# Fitting a minibinder to Replication factor A protein 3

Greasy side chains gain from being buried, while charged ones pay for it unless they find a partner. This site on Replication factor A protein 3 from Serendipita presents both kinds: a largely hydrophobic helical surface, with aromatic rings and positively charged arginines close by. A binder has to cover the one while accommodating the other.

Target sequence: MDHKAPRVNAARMRSYLGETVRCPCKIKSINGNRAVVELADGGDIEVSISDDGNIRDKFVEIVGKVETPTTLKMFTALNLGDNIDMAAVNHTIELMHTAVMAEYWGTKP

Starting 64-residue minibinder: MLEEEIEKLDPKERKLFRKKLKKLRKFLKKRGFSDKTIDGIAKVFVKLMRLGDYKPMKKALENL

All structures and outcomes here are computed from models of the interface, not measured. Each variant makes one or more swaps in the template, the best binder so far, and is compared with it.

## 1. V44->L

One would expect the V44->L variant to bind much more weakly than the template. In the binder's third helix, V44 rests against target A88, V89 and T92. With leucine, the model cannot place the binder reliably, suggesting little room for a longer side chain. Valine stays.

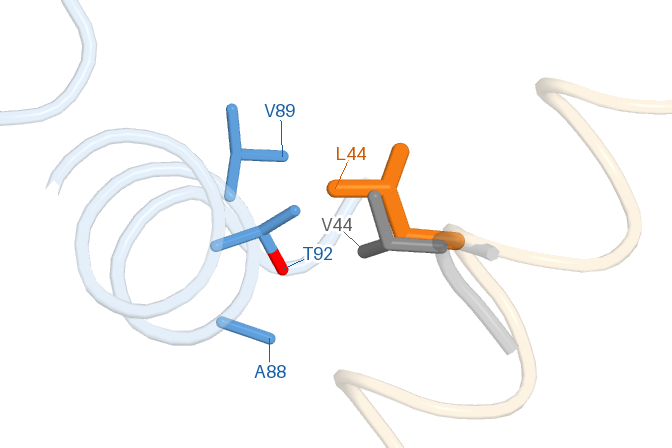
V44->L beside target A88, V89 and T92, with the old side chain gray, the new one orange and target residues blue. In every panel, a dashed line is a polar contact in that particular model; a bond that most other predictions lack is treated as absent in the text.

## 2. F33->N and N63->E

The predicted effect of F33->N with N63->E is weaker binding. The binder's loop residue F33 lies against target H91, a contact asparagine does not maintain. E63 preserves the hydrogen bond and packing with target Y104, and binder L64 gains contact with target M101. Losing the aromatic ring is the more plausible cost, and neither swap is kept.

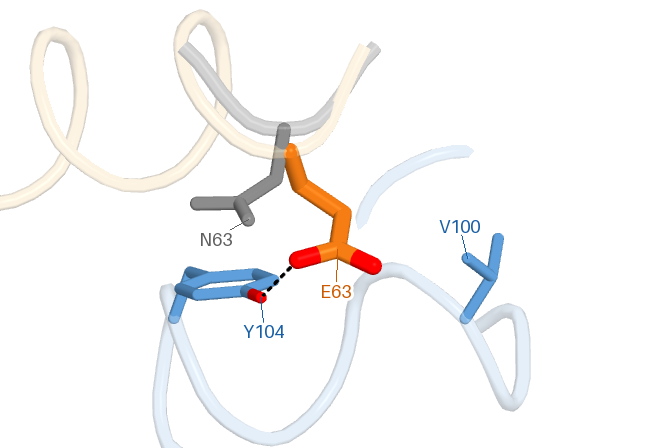
N63->E with target V100 and Y104.

## 3. K47->Y and L64->F

With K47->Y and L64->F, the predicted interaction is undermined. Y47 retains lysine's contact with target I84, packs against target L80 and hydrogen-bonds to its backbone. At the binder's tip, F64 settles onto target M101, which leucine only grazes. These added contacts do not explain the decline, and the template stands.

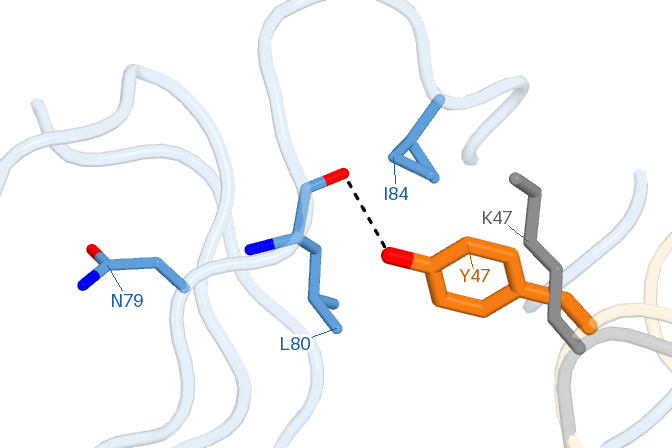
K47->Y with target N79, L80 and I84.

## 4. T37->E

The T37->E variant is expected to bind more tightly than the template. Early in the binder's third helix, threonine packs against target H91, whereas glutamate only brushes it. Packing therefore does not explain the gain, though a negative charge might suit the neighboring histidine or the binder's own helix. E37 joins the template.

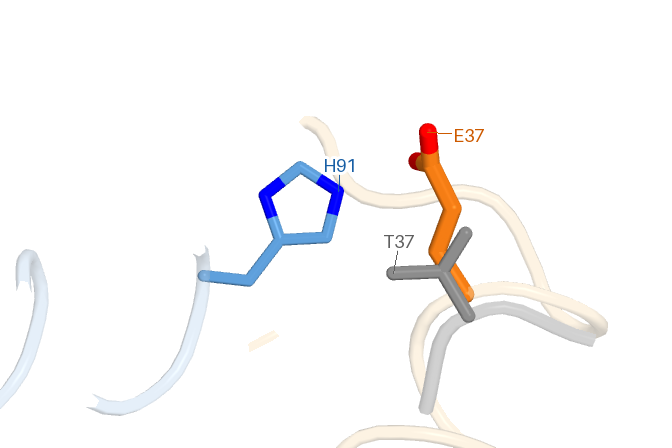
T37->E with target H91.

## 5. K22->P and L48->Y

K22->P together with L48->Y is predicted to strengthen binding. Binder position 22, in the second helix, has no lasting target contact either way. In the third helix, L48 only skims target R7, T92, M96 and W105, while tyrosine packs against R7, T92 and M96. A ring with a polar tip plausibly suits this partly charged, partly greasy spot, though proline may contribute. Both swaps carry forward.

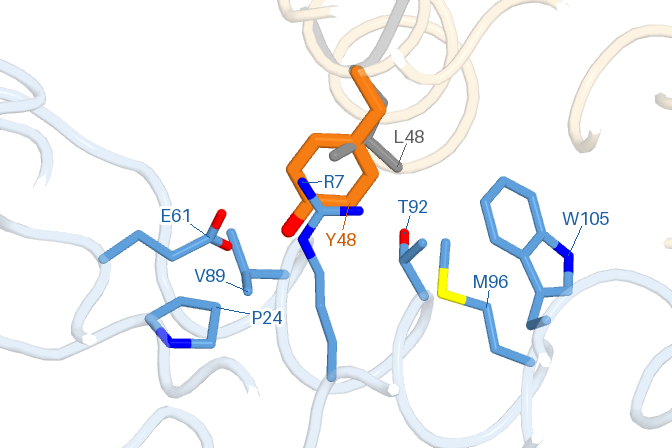
L48->Y with target R7, P24, E61, V89, T92, M96 and W105.

## 6. V44->L

Due to V44->L, the interaction is predicted to be severely undermined in this template too. Valine's fit against target A88, V89 and T92 again gives way to an uncertain binding position. The changes elsewhere apparently make no room for leucine, so V44 remains.

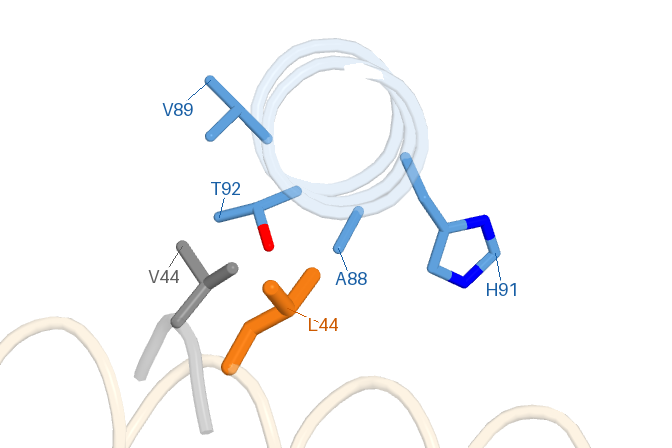
V44->L with target A88, V89, H91 and T92.

## 7. F33->L and Y48->R

One would expect F33->L with Y48->R to bind far more weakly. The swaps remove the rings that meet target H91 and target R7, T92 and M96, and no dependable complex emerges. An arginine beside target R7 could be repelled, but either swap may be responsible. Both are dropped.

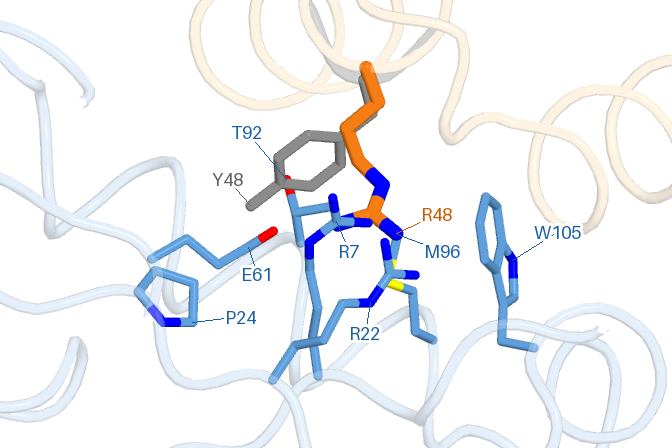
Y48->R laid onto the template's pose, with target R7, R22, P24, E61, T92, M96 and W105.

## 8. Y48->N

The expected effect of Y48->N is much weaker binding. The model finds no convincing placement for the binder. Asparagine is polar but probably too short to span target R7, T92 and M96 as tyrosine does. This single swap suggests that polarity alone is not enough, and Y48 stays.

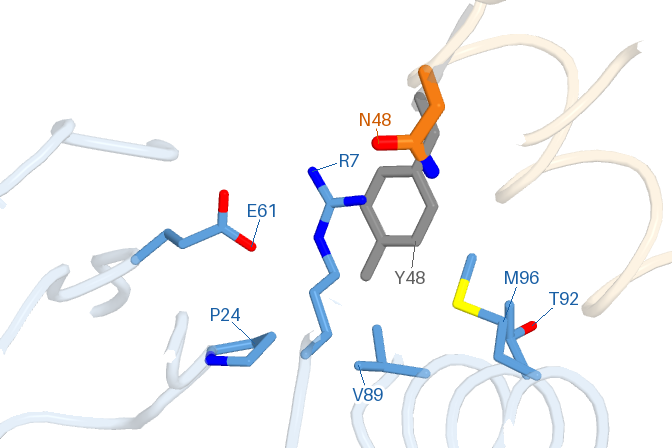
Y48->N laid onto the template's pose, with target R7, P24, E61, V89, T92 and M96.

## 9. D53->E and M57->R

With D53->E and M57->R, the modelled interaction is badly undermined. In the binder's fourth helix, D53 forms salt bridges with target R7 and R22, and both D53 and M57 lean on target W105. The variant has no trustworthy bound structure. Glutamate preserves the charge, so suspicion falls on putting arginine in a greasy spot near other arginines. Neither swap is adopted.

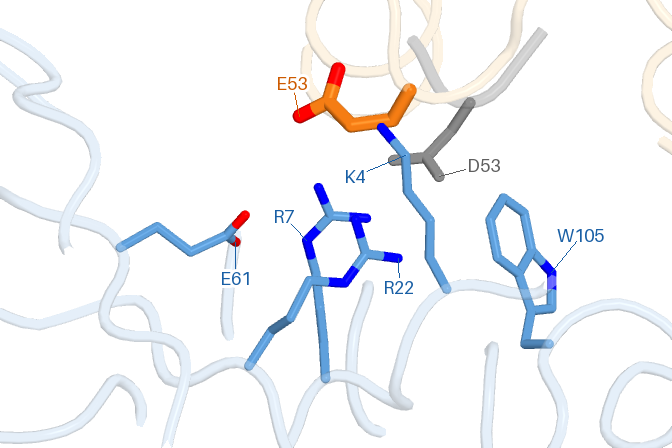
D53->E laid onto the template's pose, with target K4, R7, R22, E61 and W105.

## 10. V44->M and M57->W

The variant with V44->M and M57->W is expected to bind far less tightly. M44 holds target A88 and V89 but loses T92, while W57 reaches beyond target W105 to T92 and M96. Binder Y48 loses those same partners, and binder I41 leaves target L95 as binder F45 meets it. The larger side chains seem to crowd out existing packing, so the template is unchanged.

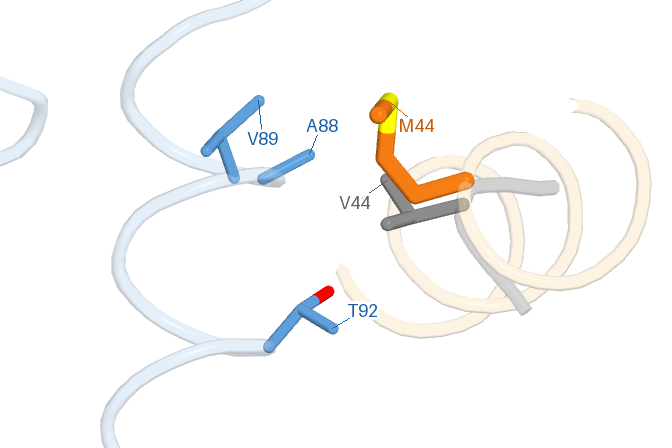
V44->M with target A88, V89 and T92.

## 11. A60->Y and N63->M

A60->Y plus N63->M is predicted to make binding much weaker. In the template's fourth helix, both residues touch target Y104, and N63 hydrogen-bonds to it. The variant cannot be placed with confidence. Tyrosine may be too bulky, and methionine gives up asparagine's hydrogen-bonding amide. Both are discarded.

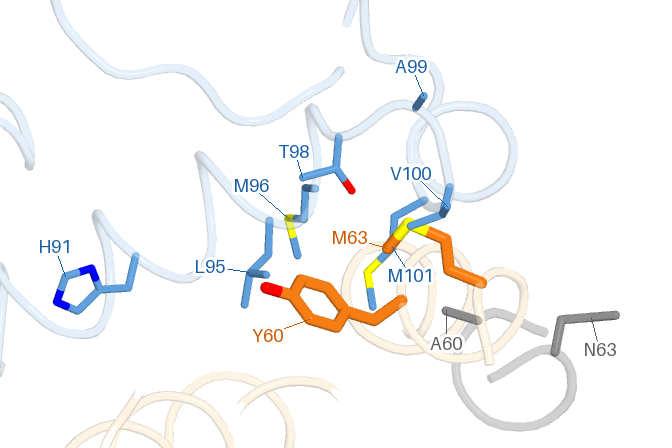
A60->Y and N63->M laid onto the template's pose, with target H91, L95, M96, T98, A99, V100 and M101.

## 12. A60->S and L64->I

Due to A60->S and L64->I, the predicted interaction is reinforced. Where alanine touches target Y104, serine packs against target M101 and hydrogen-bonds to target W105. I64, like leucine, stays marginal, grazing target V100 and M101. Binder F45 and P56 pick up target L95 and Y104 respectively, while binder F27 loosens from target V100 and M101. Serine's small hydroxyl is the likelier source of the gain, and both swaps enter the template.

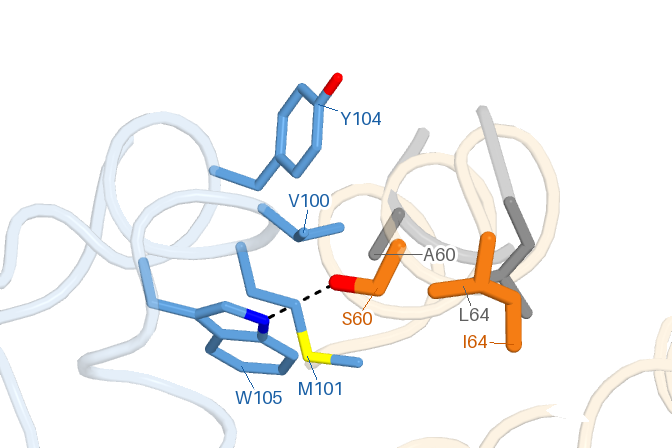
A60->S and L64->I with target V100, M101, Y104 and W105.

## 13. F27->Y and P56->F

One would expect F27->Y with P56->F to bind more weakly. Binder position 27, in the second helix, only skirts the target with either ring. Compact P56 touches both target Y104 and W105, but phenylalanine keeps only W105. That lost contact may account for the decline, and both swaps are set aside.

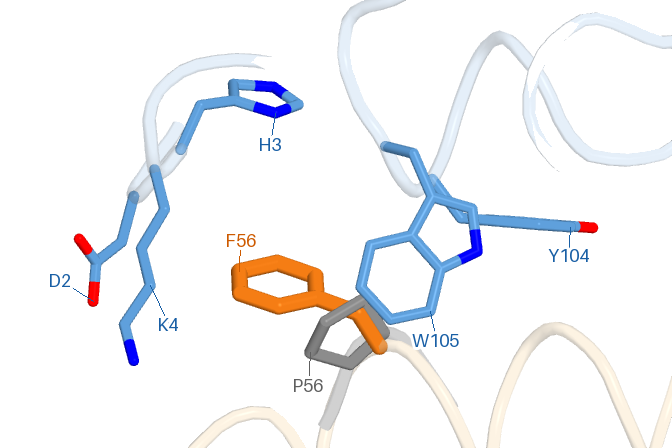
P56->F with target D2, H3, K4, Y104 and W105.

## 14. L51->Y and K59->N

L51->Y with K59->N leaves predicted binding about the same. Binder L51, late in the third helix, packs against target L78 and makes a backbone hydrogen bond to target K4; tyrosine sustains neither. N59 touches target Y104 as lysine does. The contacts do not show why the loss costs so little. The template is retained.

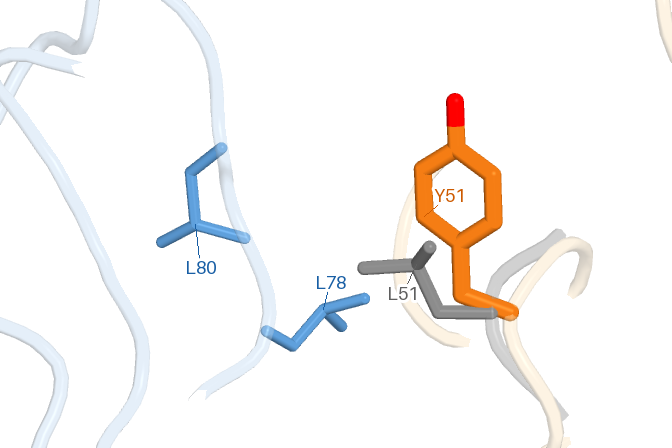
L51->Y with target L78 and L80.

## 15. D53->E and I64->L

With D53->E and I64->L, the interaction is predicted to be essentially undisturbed. Glutamate keeps the salt bridges to target R7 and R22 and the packing on W105, while position 64 remains peripheral. Either acid seems to serve, pointing further to M57->R as the problem in variant 9. The template keeps D53 and I64.

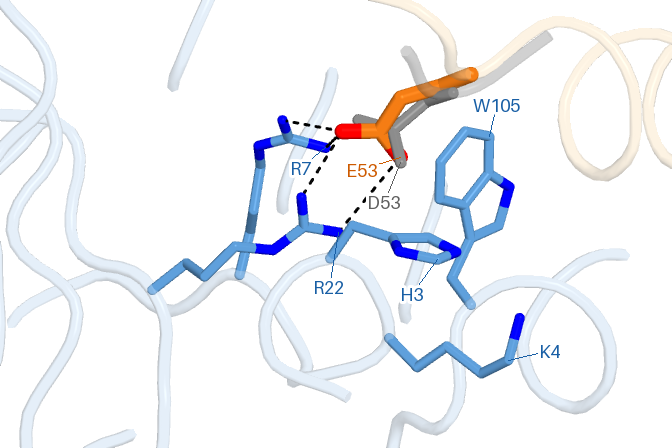
D53->E with target H3, K4, R7, R22 and W105.

## 16. I41->M and L51->F

The variant with I41->M and L51->F is expected to bind less tightly. In the binder's third helix, I41 spans target H91 and L95, but methionine holds only H91. F51 gives up target K4 and L78. Binder F27 gains target L95 and M101, while binder P56 loses target Y104. Since variant 14 tolerates a ring at 51, losing branched isoleucine is the likelier cause. Neither swap is kept.

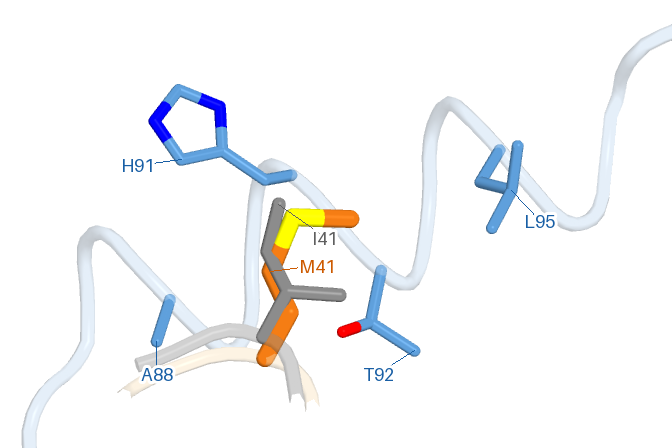
I41->M with target A88, H91, T92 and L95.

## 17. F27->W and I64->L

The predicted effect of F27->W with I64->L is that binding gets neither stronger nor weaker. Tryptophan packs against target L95, V100 and M101, where phenylalanine makes only glancing contact, and position 64 stays at the fringe. Binder L51 slips off target L78, perhaps offsetting the added packing. The template stays as it is.

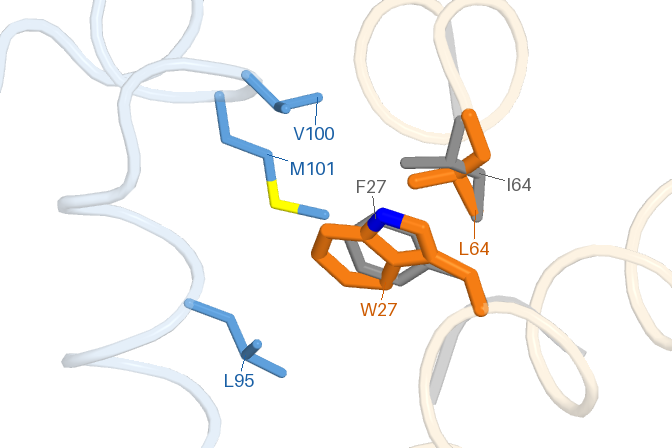
F27->W and I64->L with target L95, V100 and M101.

## 18. S60->I

Due to S60->I, the predicted interaction is sharply undermined. Serine nestles against target M101 and hydrogen-bonds to target W105; isoleucine leaves no reliable bound arrangement. Alanine fits here without a hydroxyl, so bulk is the likelier trouble, consistent with the tyrosine in variant 11. S60 remains.

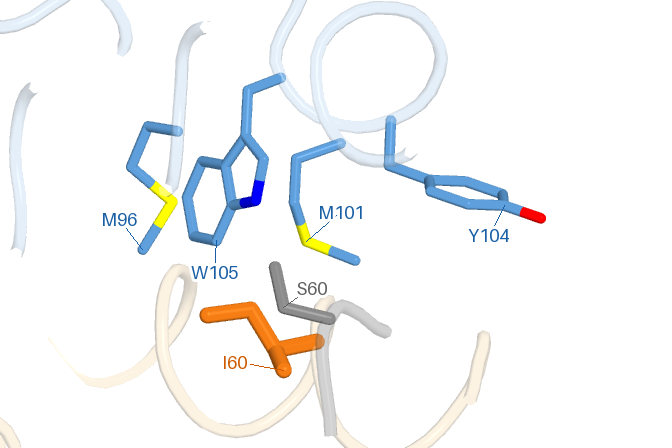
S60->I with target M96, M101, Y104 and W105.

## What this target wants

The best design carries K22->P, T37->E, L48->Y, A60->S and L64->I. It has a confidently modelled interface and is predicted to bind far better than the start.

Final sequence: MLEEEIEKLDPKERKLFRKKLPKLRKFLKKRGFSDKEIDGIAKVFVKYMRLGDYKPMKKSLENI

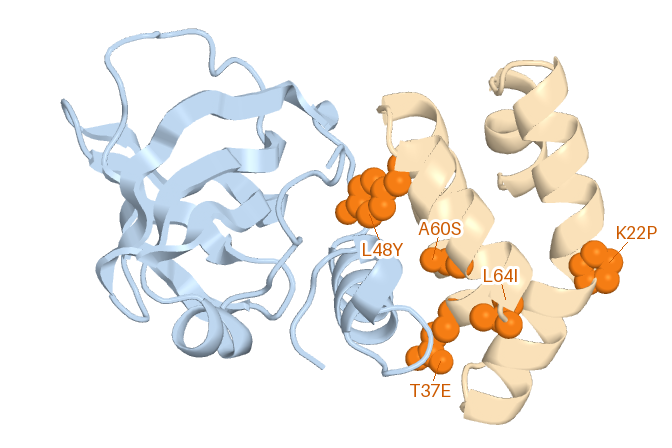
The final complex, with the target pale blue, the binder pale orange and side chains that differ from the start as orange spheres.

Along the target's helix from A88 to L95, the predictions favor closely fitted hydrophobic binder residues: a small valine at 44, isoleucine at 41 and an aromatic ring at 33, supported by L28 and F45. Nearby, they prefer glutamate to threonine at 37, for unclear reasons.

Around the target's arginines, they favor tyrosine at binder position 48, reaching target R7, T92 and M96, and either acid at 53 to pair with target R7 and R22. Against target Y104 and W105, they favor a compact P56, a flexible, greasy M57, a hydrogen-bonding residue at 63 and a small side chain at 60, with serine in the best design.

The predictions argue against extra bulk at binder positions 44 and 60, a short polar residue at 48 and, less certainly, arginine at 48 or 57. Added aromatic contact at 27, 47 or 64 brings no predicted gain in the combinations tried.